# Mutating a nanobody against an acyl carrier protein

A phenylalanine on a short helix is the landmark of this site on an acyl carrier protein from unclassified Gammaproteobacteria. Around it lie methionine, leucine and isoleucine side chains, with acidic residues at the edges. The binder was a 123-residue nanobody. All structures and outcomes here are model predictions, and none was checked by experiment.

Target sequence: MKKQIIKILTEDMELNINKNENNLIQNKILDSLAIMNLIGNLEEKFNIEIDFGDITEENLNSIDDIEKLITRLKS

Starting nanobody: QVQLVESGGGLAQAGGSLRLSCAASGRLFDSDAVAWFRQPPGKEREFVAAGLWGGPRLYYADSVKGRFTISRDNAKNTVYLQMNSLKPEDTAVYYCAASESIIGIPRGIPDYWGQGTQVTVSS

Numbering is sequential along each chain, with no antibody scheme applied. Mutations always refer to the nanobody, and each variant was compared with the working design, meaning the best one up to that point.

At the start, the target's Phe52 was surrounded by nanobody Phe47 from the framework, Ala50 and Tyr59 from CDR2, and Ile102, Ile105 and Pro106 from CDR3. Nanobody Arg57 formed a salt bridge with target Glu43.

## Y59Q+S101K+I103M+I105G

Nanobody Tyr59 lay against target Met36, Phe52 and Ile55. In CDR3, Ser101 grazed target Ser32, Ile103 touched target Ile25, Ile35, Ile55 and Thr56, and Ile105 met target Phe52. The variant ranked worse and could not be placed reliably. Stripping hydrophobic cover from Phe52 is a plausible cause, but the mutations cannot be judged separately.

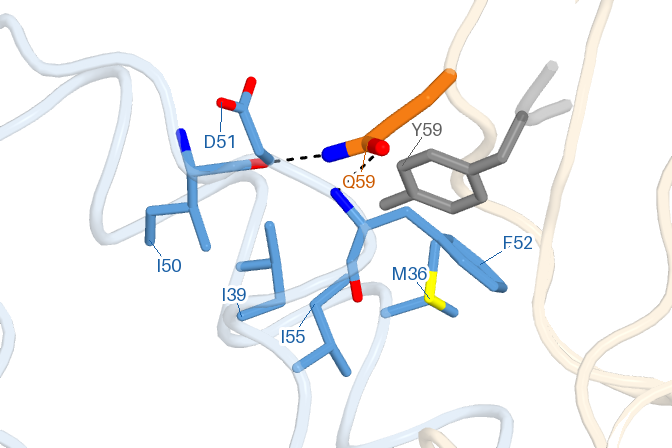
Y59Q near target Met36, Phe52 and Ile55, with the old side chain gray, the new one orange and target residues blue. These views use one predicted model apiece and draw its polar contacts as dashes; some don't hold up in repeat predictions, and the text doesn't count them.

## S31N

Ser31, in CDR1, touched target Leu33 and made a backbone hydrogen bond to target Ser32. Asparagine was predicted to leave binding about the same. It kept that bond, reached target Asp31 and hydrogen-bonded to the backbone of Ser32 and Leu33. Such bonds may only replace ones made with water, and the mutation was not kept.

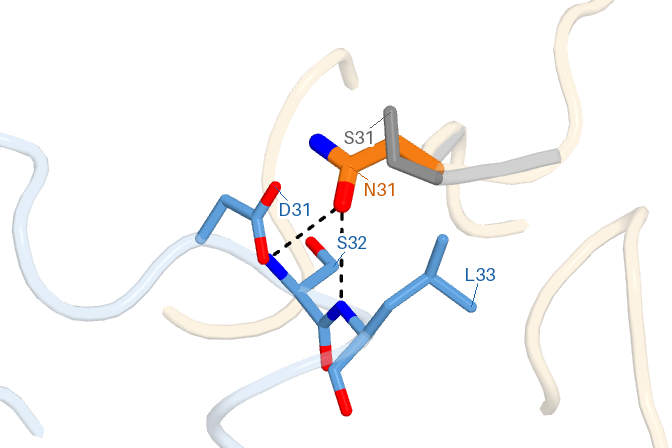
S31N beside target Asp31, Ser32 and Leu33.

## L52F+I102D+P106A+R107W

Nanobody Leu52, in CDR2, rested on target Ser32, Leu33 and Met36. Ile102 touched target Ser32, Ile35, Met36 and Phe52, Pro106 also met Phe52, and Arg107 brushed target Glu58. By the model, this variant was far less likely to bind, and no dependable complex emerged. Burying aspartate among nonpolar groups is usually costly, so I102D is a suspect, though the others may have contributed.

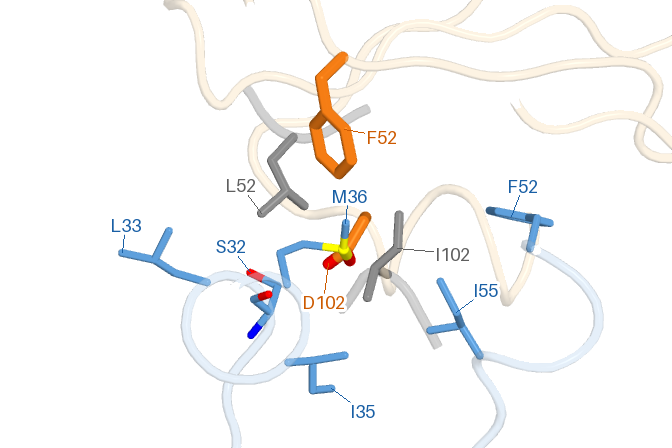
I102D and L52F with target Ser32, Leu33, Ile35, Met36 and Phe52.

## S31G

Glycine removed the serine side chain next to target Leu33, and the ranking hardly moved. The Leu33 contact disappeared, but the backbone bond to target Ser32 survived, which suggests that the side chain mattered little. Serine stayed.

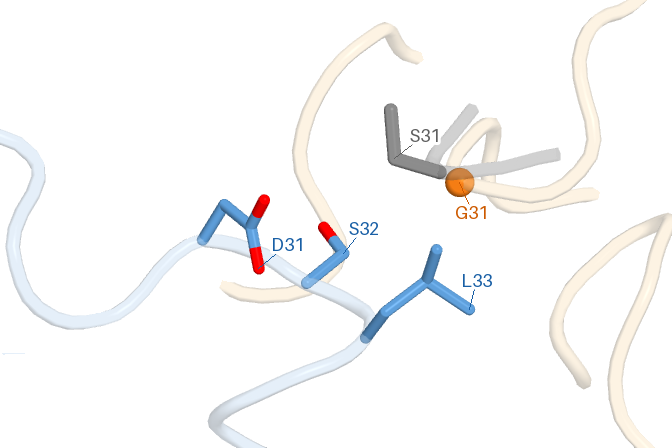
S31G next to target Asp31, Ser32 and Leu33.

## I103W

Tryptophan replaced the isoleucine lying among target Ile25, Ile35, Ile55 and Thr56. This was predicted to weaken binding, and the variant's position on the target became uncertain. The indole ring was probably too bulky for the space.

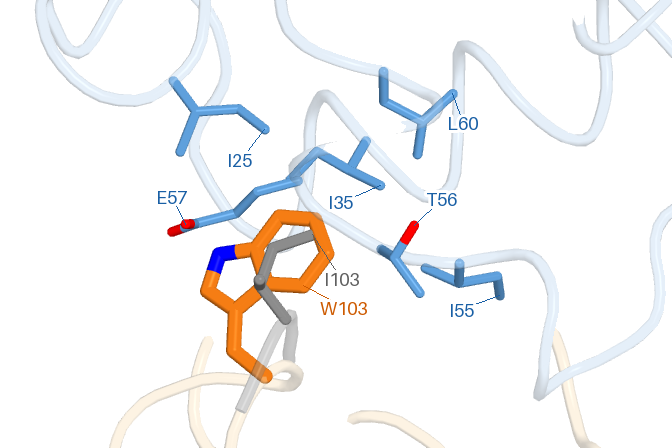
I103W among target Ile25, Ile35, Ile55 and Thr56.

## I103L

Leucine offered the same volume as Ile103, differently branched, to the same patch. It was expected neither to help nor to hurt. It touched the same target residues, although nanobody Ser31 lost its bond to target Ser32. The exact branching seemed unimportant, and the starting sequence remained the working design.

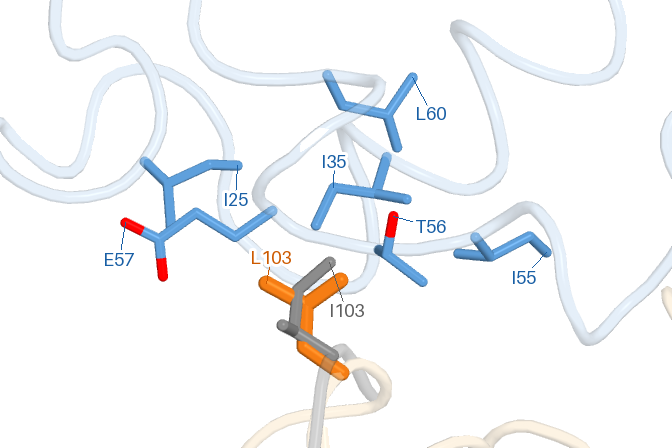
I103L facing target Ile25, Ile35, Ile55 and Thr56.

## L52I

The reverse swap was made at nanobody Leu52, over target Ser32, Leu33 and Met36. Predicted affinity was essentially unchanged. Isoleucine no longer reached Met36, but nanobody Arg57 did, and nanobody Glu100 paired with target Lys28. These shifts may have balanced out, and leucine was retained.

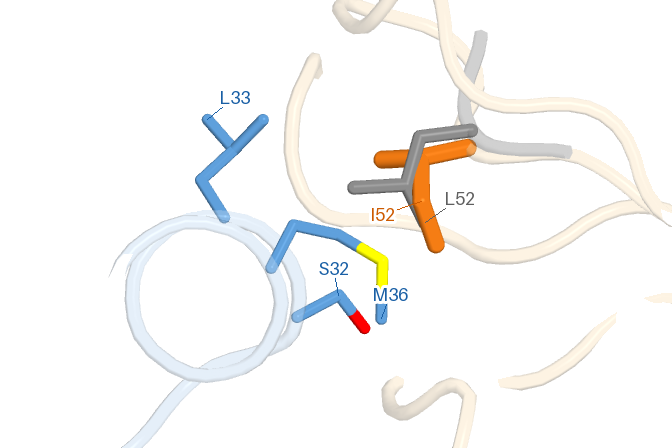
L52I over target Ser32, Leu33 and Met36.

## P106I

Pro106 contacted only target Phe52. With isoleucine there, the variant ranked level with the working design and was not adopted. The new side chain also reached target Ile55, while nanobody Ser31 lost its bond to target Ser32. The loop apparently did not need proline's rigidity.

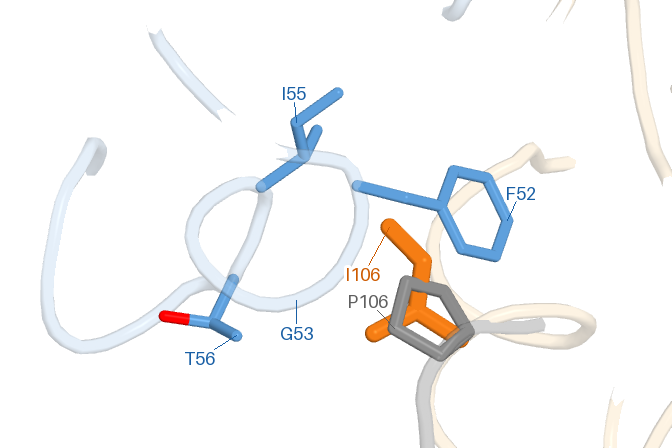
P106I near target Phe52, Gly53, Ile55 and Thr56.

## I103V

Valine shortened Ile103 by one carbon where it met target Ile25, Ile35, Ile55 and Thr56. The mutation was expected to enhance affinity, and this variant became the working design.

Val103 gave up target Ile35 and picked up target Glu57. Nanobody Pro106 now touched target Gly53, and Glu100 formed a salt bridge with target Lys28. A smaller residue may have let CDR3 settle more comfortably, consistent with the trouble tryptophan caused. The salt bridge is a weaker explanation, since it also appeared with L52I without benefit.

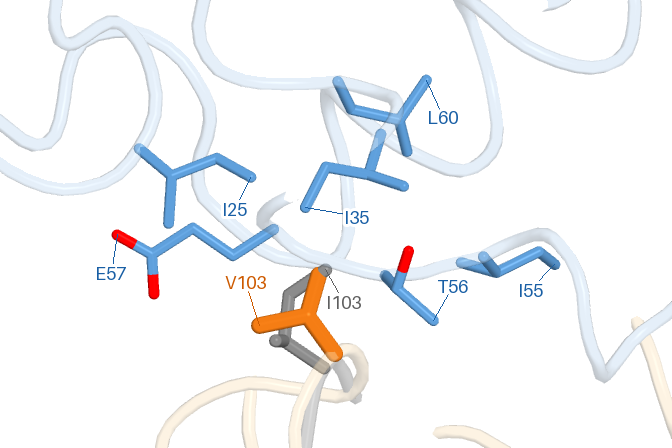
I103V with target Ile25, Ile35, Ile55, Thr56 and Glu57.

## Y59F

This mutation removed the hydroxyl from the ring lying on target Met36, Phe52 and Ile55. The model found the variant about as likely to bind as before. Phenylalanine kept all those contacts, so the hydroxyl appeared dispensable. Tyrosine stayed in place.

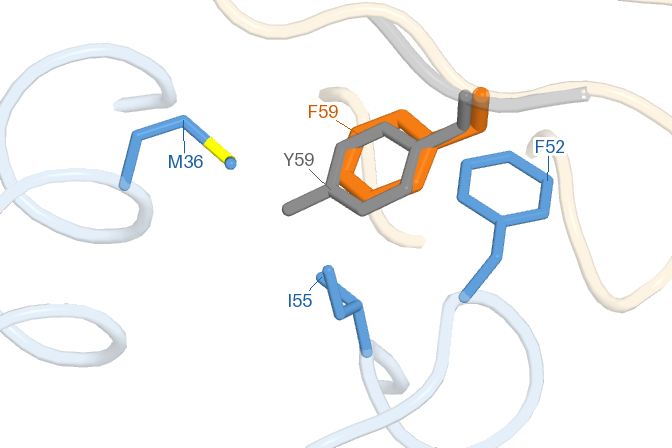
Y59F against target Met36, Phe52 and Ile55.

## I102A

Ile102 sat centrally, touching target Ser32, Ile35, Met36 and Phe52, with a backbone hydrogen bond to Ser32. Cutting it to alanine was predicted to weaken binding severely, and no trustworthy arrangement of the two proteins remained. Alanine can make the same backbone bond, so the likely loss was the nonpolar bulk filling this spot.

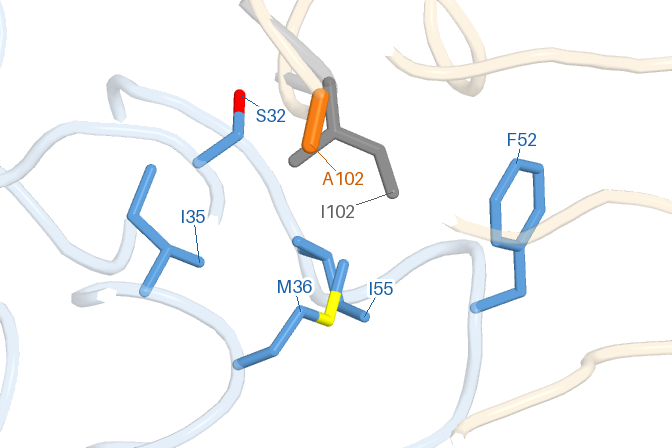
I102A amid target Ser32, Ile35, Met36 and Phe52.

## L52D

Aspartate replaced the nanobody leucine covering target Ser32, Leu33 and Met36. The variant ranked far worse and lacked a well-defined binding mode. Since isoleucine had been tolerated, the problem was probably a charge pulled out of water onto a greasy surface with nothing to pair with.

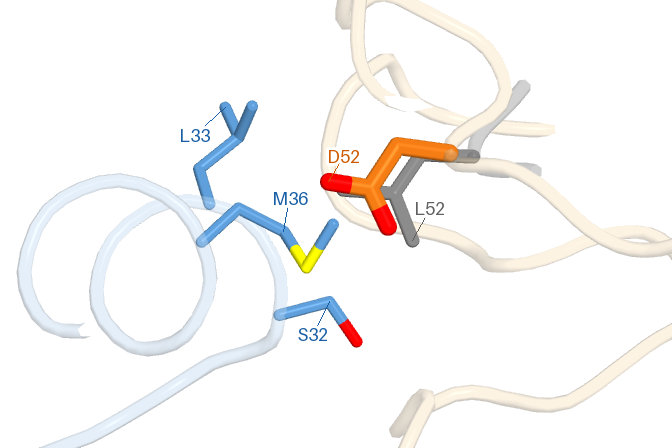
L52D facing target Ser32, Leu33 and Met36.

## Y59D

Aspartate was also tried in place of the tyrosine spanning target Met36, Phe52 and Ile55. It was expected to reduce affinity. Of those contacts, Asp59 kept only Phe52. Nanobody Ile102 also lost target Met36, and the Glu100 bridge to target Lys28 broke. Together with Y59F, this suggested that the position needed a broad nonpolar face.

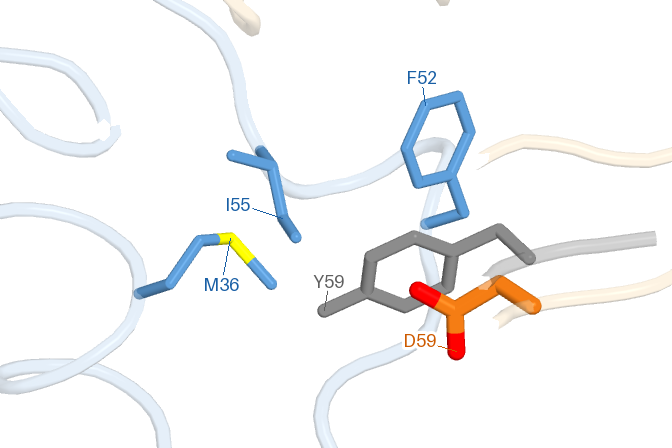
Y59D beside target Met36, Phe52 and Ile55.

## I102V

Valine took one carbon from Ile102, between target Ser32, Ile35, Met36 and Phe52. No real change in binding was predicted, and isoleucine was kept. Every contact at this position survived, including the backbone bond. A branched side chain evidently still filled enough space, where alanine had not.

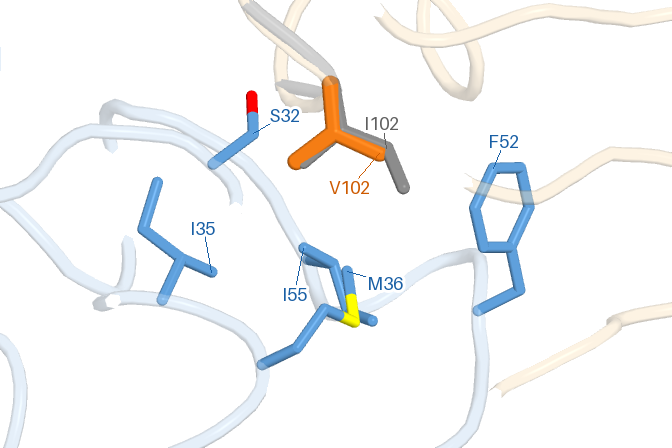
I102V between target Ser32, Ile35, Met36 and Phe52.

## V103S

Val103 touched target Ile25, Ile55, Thr56 and Glu57. The serine variant ranked about the same and was not carried forward. Ser103 touched only Thr56, while nanobody Glu100 gained a backbone bond to target Ser32. Losing so much packing at no apparent cost suggests that small size mattered more here than hydrophobicity.

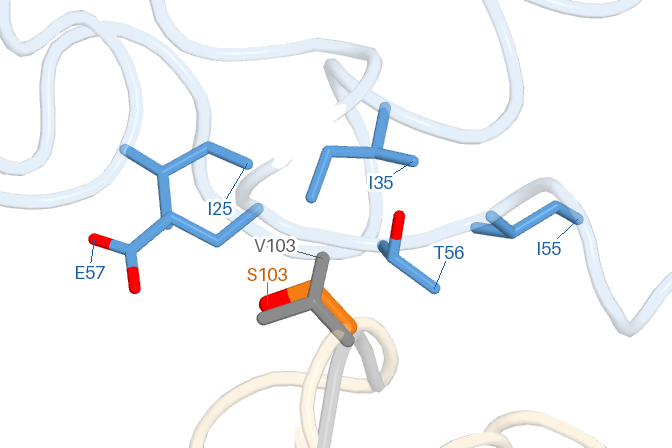
V103S near target Ile25, Ile55, Thr56 and Glu57.

## P106V

In the working design, Pro106 lay against target Phe52 and Gly53. Valine made the nanobody more likely to bind, by the model, and joined I103V in the working design.

Val106 kept both contacts and added target Ile55, although Val103 lost target Thr56 and Arg107 lost a salt bridge to target Glu58. Extra hydrophobic packing may have helped, but isoleucine had also reached Ile55 without a gain. The contacts do not settle whether valine's smaller size or the presence of Val103 made the difference.

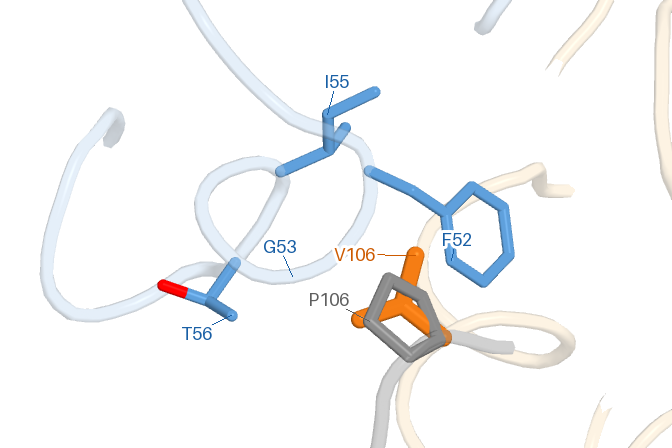
P106V with target Phe52, Gly53, Ile55 and Thr56.

## S31N+E100D+S101R+R107H

These positions were on the rim. Ser31 touched target Leu33, while Glu100 only grazed target Lys28 and Ser32, Ser101 grazed Ser32, and Arg107 grazed target Glu57. The combination was predicted to strengthen binding and became the working design.

Asn31 again touched target Asp31 and bonded to the backbone of Ser32 and Leu33, and Asp100 made a backbone bond to Ser32. Arg101 formed a salt bridge with target Glu57, while His107 hydrogen-bonded to Glu57 and rested on target Thr56. Marginal contacts had become definite polar ones, which may explain the gain. No single mutation can take the credit, and S31N alone had been neutral in the starting design.

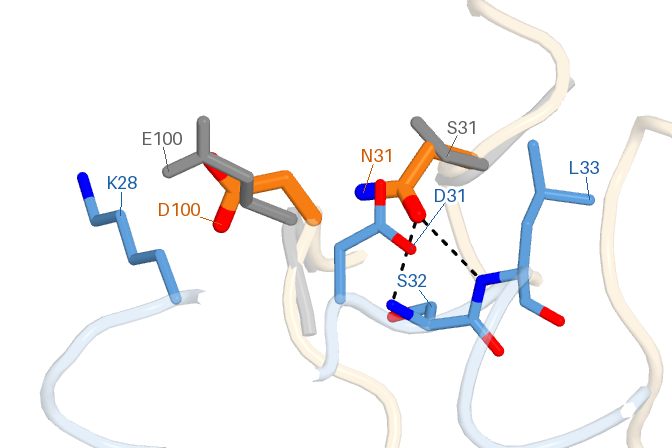
S31N and E100D near target Lys28, Asp31, Ser32 and Leu33.

## R57Y

Nanobody Arg57 lay along target Met36 and formed the salt bridge with target Glu43. Tyrosine was expected to hurt badly. It found no stable contact with the target, and although nanobody Leu58 picked up Met36, Asn31 lost its bonds to target Ser32. The charge pair may have anchored this edge and helped orient the whole nanobody. Arginine stayed.

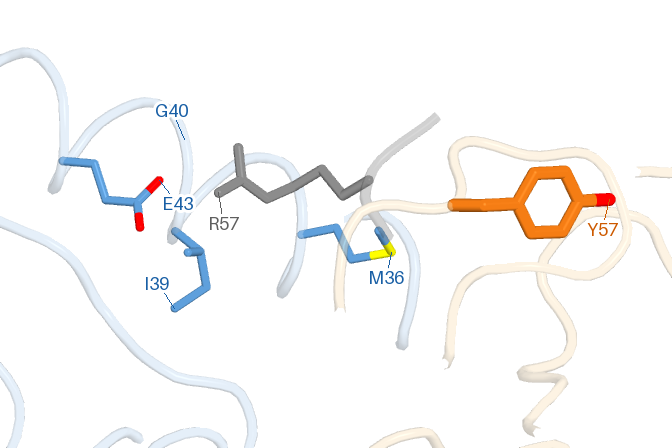
R57Y near target Met36, Ile39, Gly40 and Glu43.

## The resulting design

The best design carried S31N+E100D+S101R+I103V+P106V+R107H. It ranked far better than the start, though its predicted interface was only moderately confident.

Final sequence: QVQLVESGGGLAQAGGSLRLSCAASGRLFDNDAVAWFRQPPGKEREFVAAGLWGGPRLYYADSVKGRFTISRDNAKNTVYLQMNSLKPEDTAVYYCAASDRIVGIVHGIPDYWGQGTQVTVSS

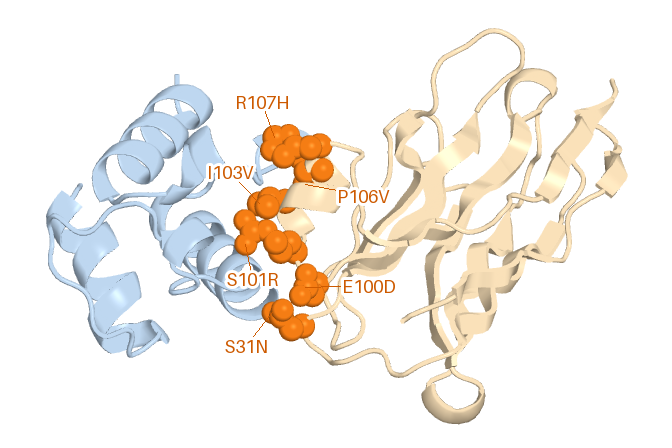
The final complex, with the target pale blue, the nanobody pale orange and the side chains that differ from the start as orange spheres.

## What the predictions favor

The predictions favor nonpolar cover over target Phe52, Met36, Leu33 and Ile55. On the nanobody, that means isoleucine or valine at 102, leucine or isoleucine at 52, and an aromatic ring at 59. Nanobody Phe47, Ala50 and Ile105 complete the packing around Phe52, though none was varied alone. Valine is preferred at 106, at least alongside Val103, and position 103 does best with a small side chain.

At the rim, they favor nanobody Arg57 opposite target Glu43. Asn31, Asp100, Arg101 and His107 are supported as a set, with the first pair engaging target Ser32 and the second target Glu57. The changes to avoid are aspartate at nanobody positions 52 or 59, alanine at 102, tryptophan at 103, and trading the charge at 57 for tyrosine.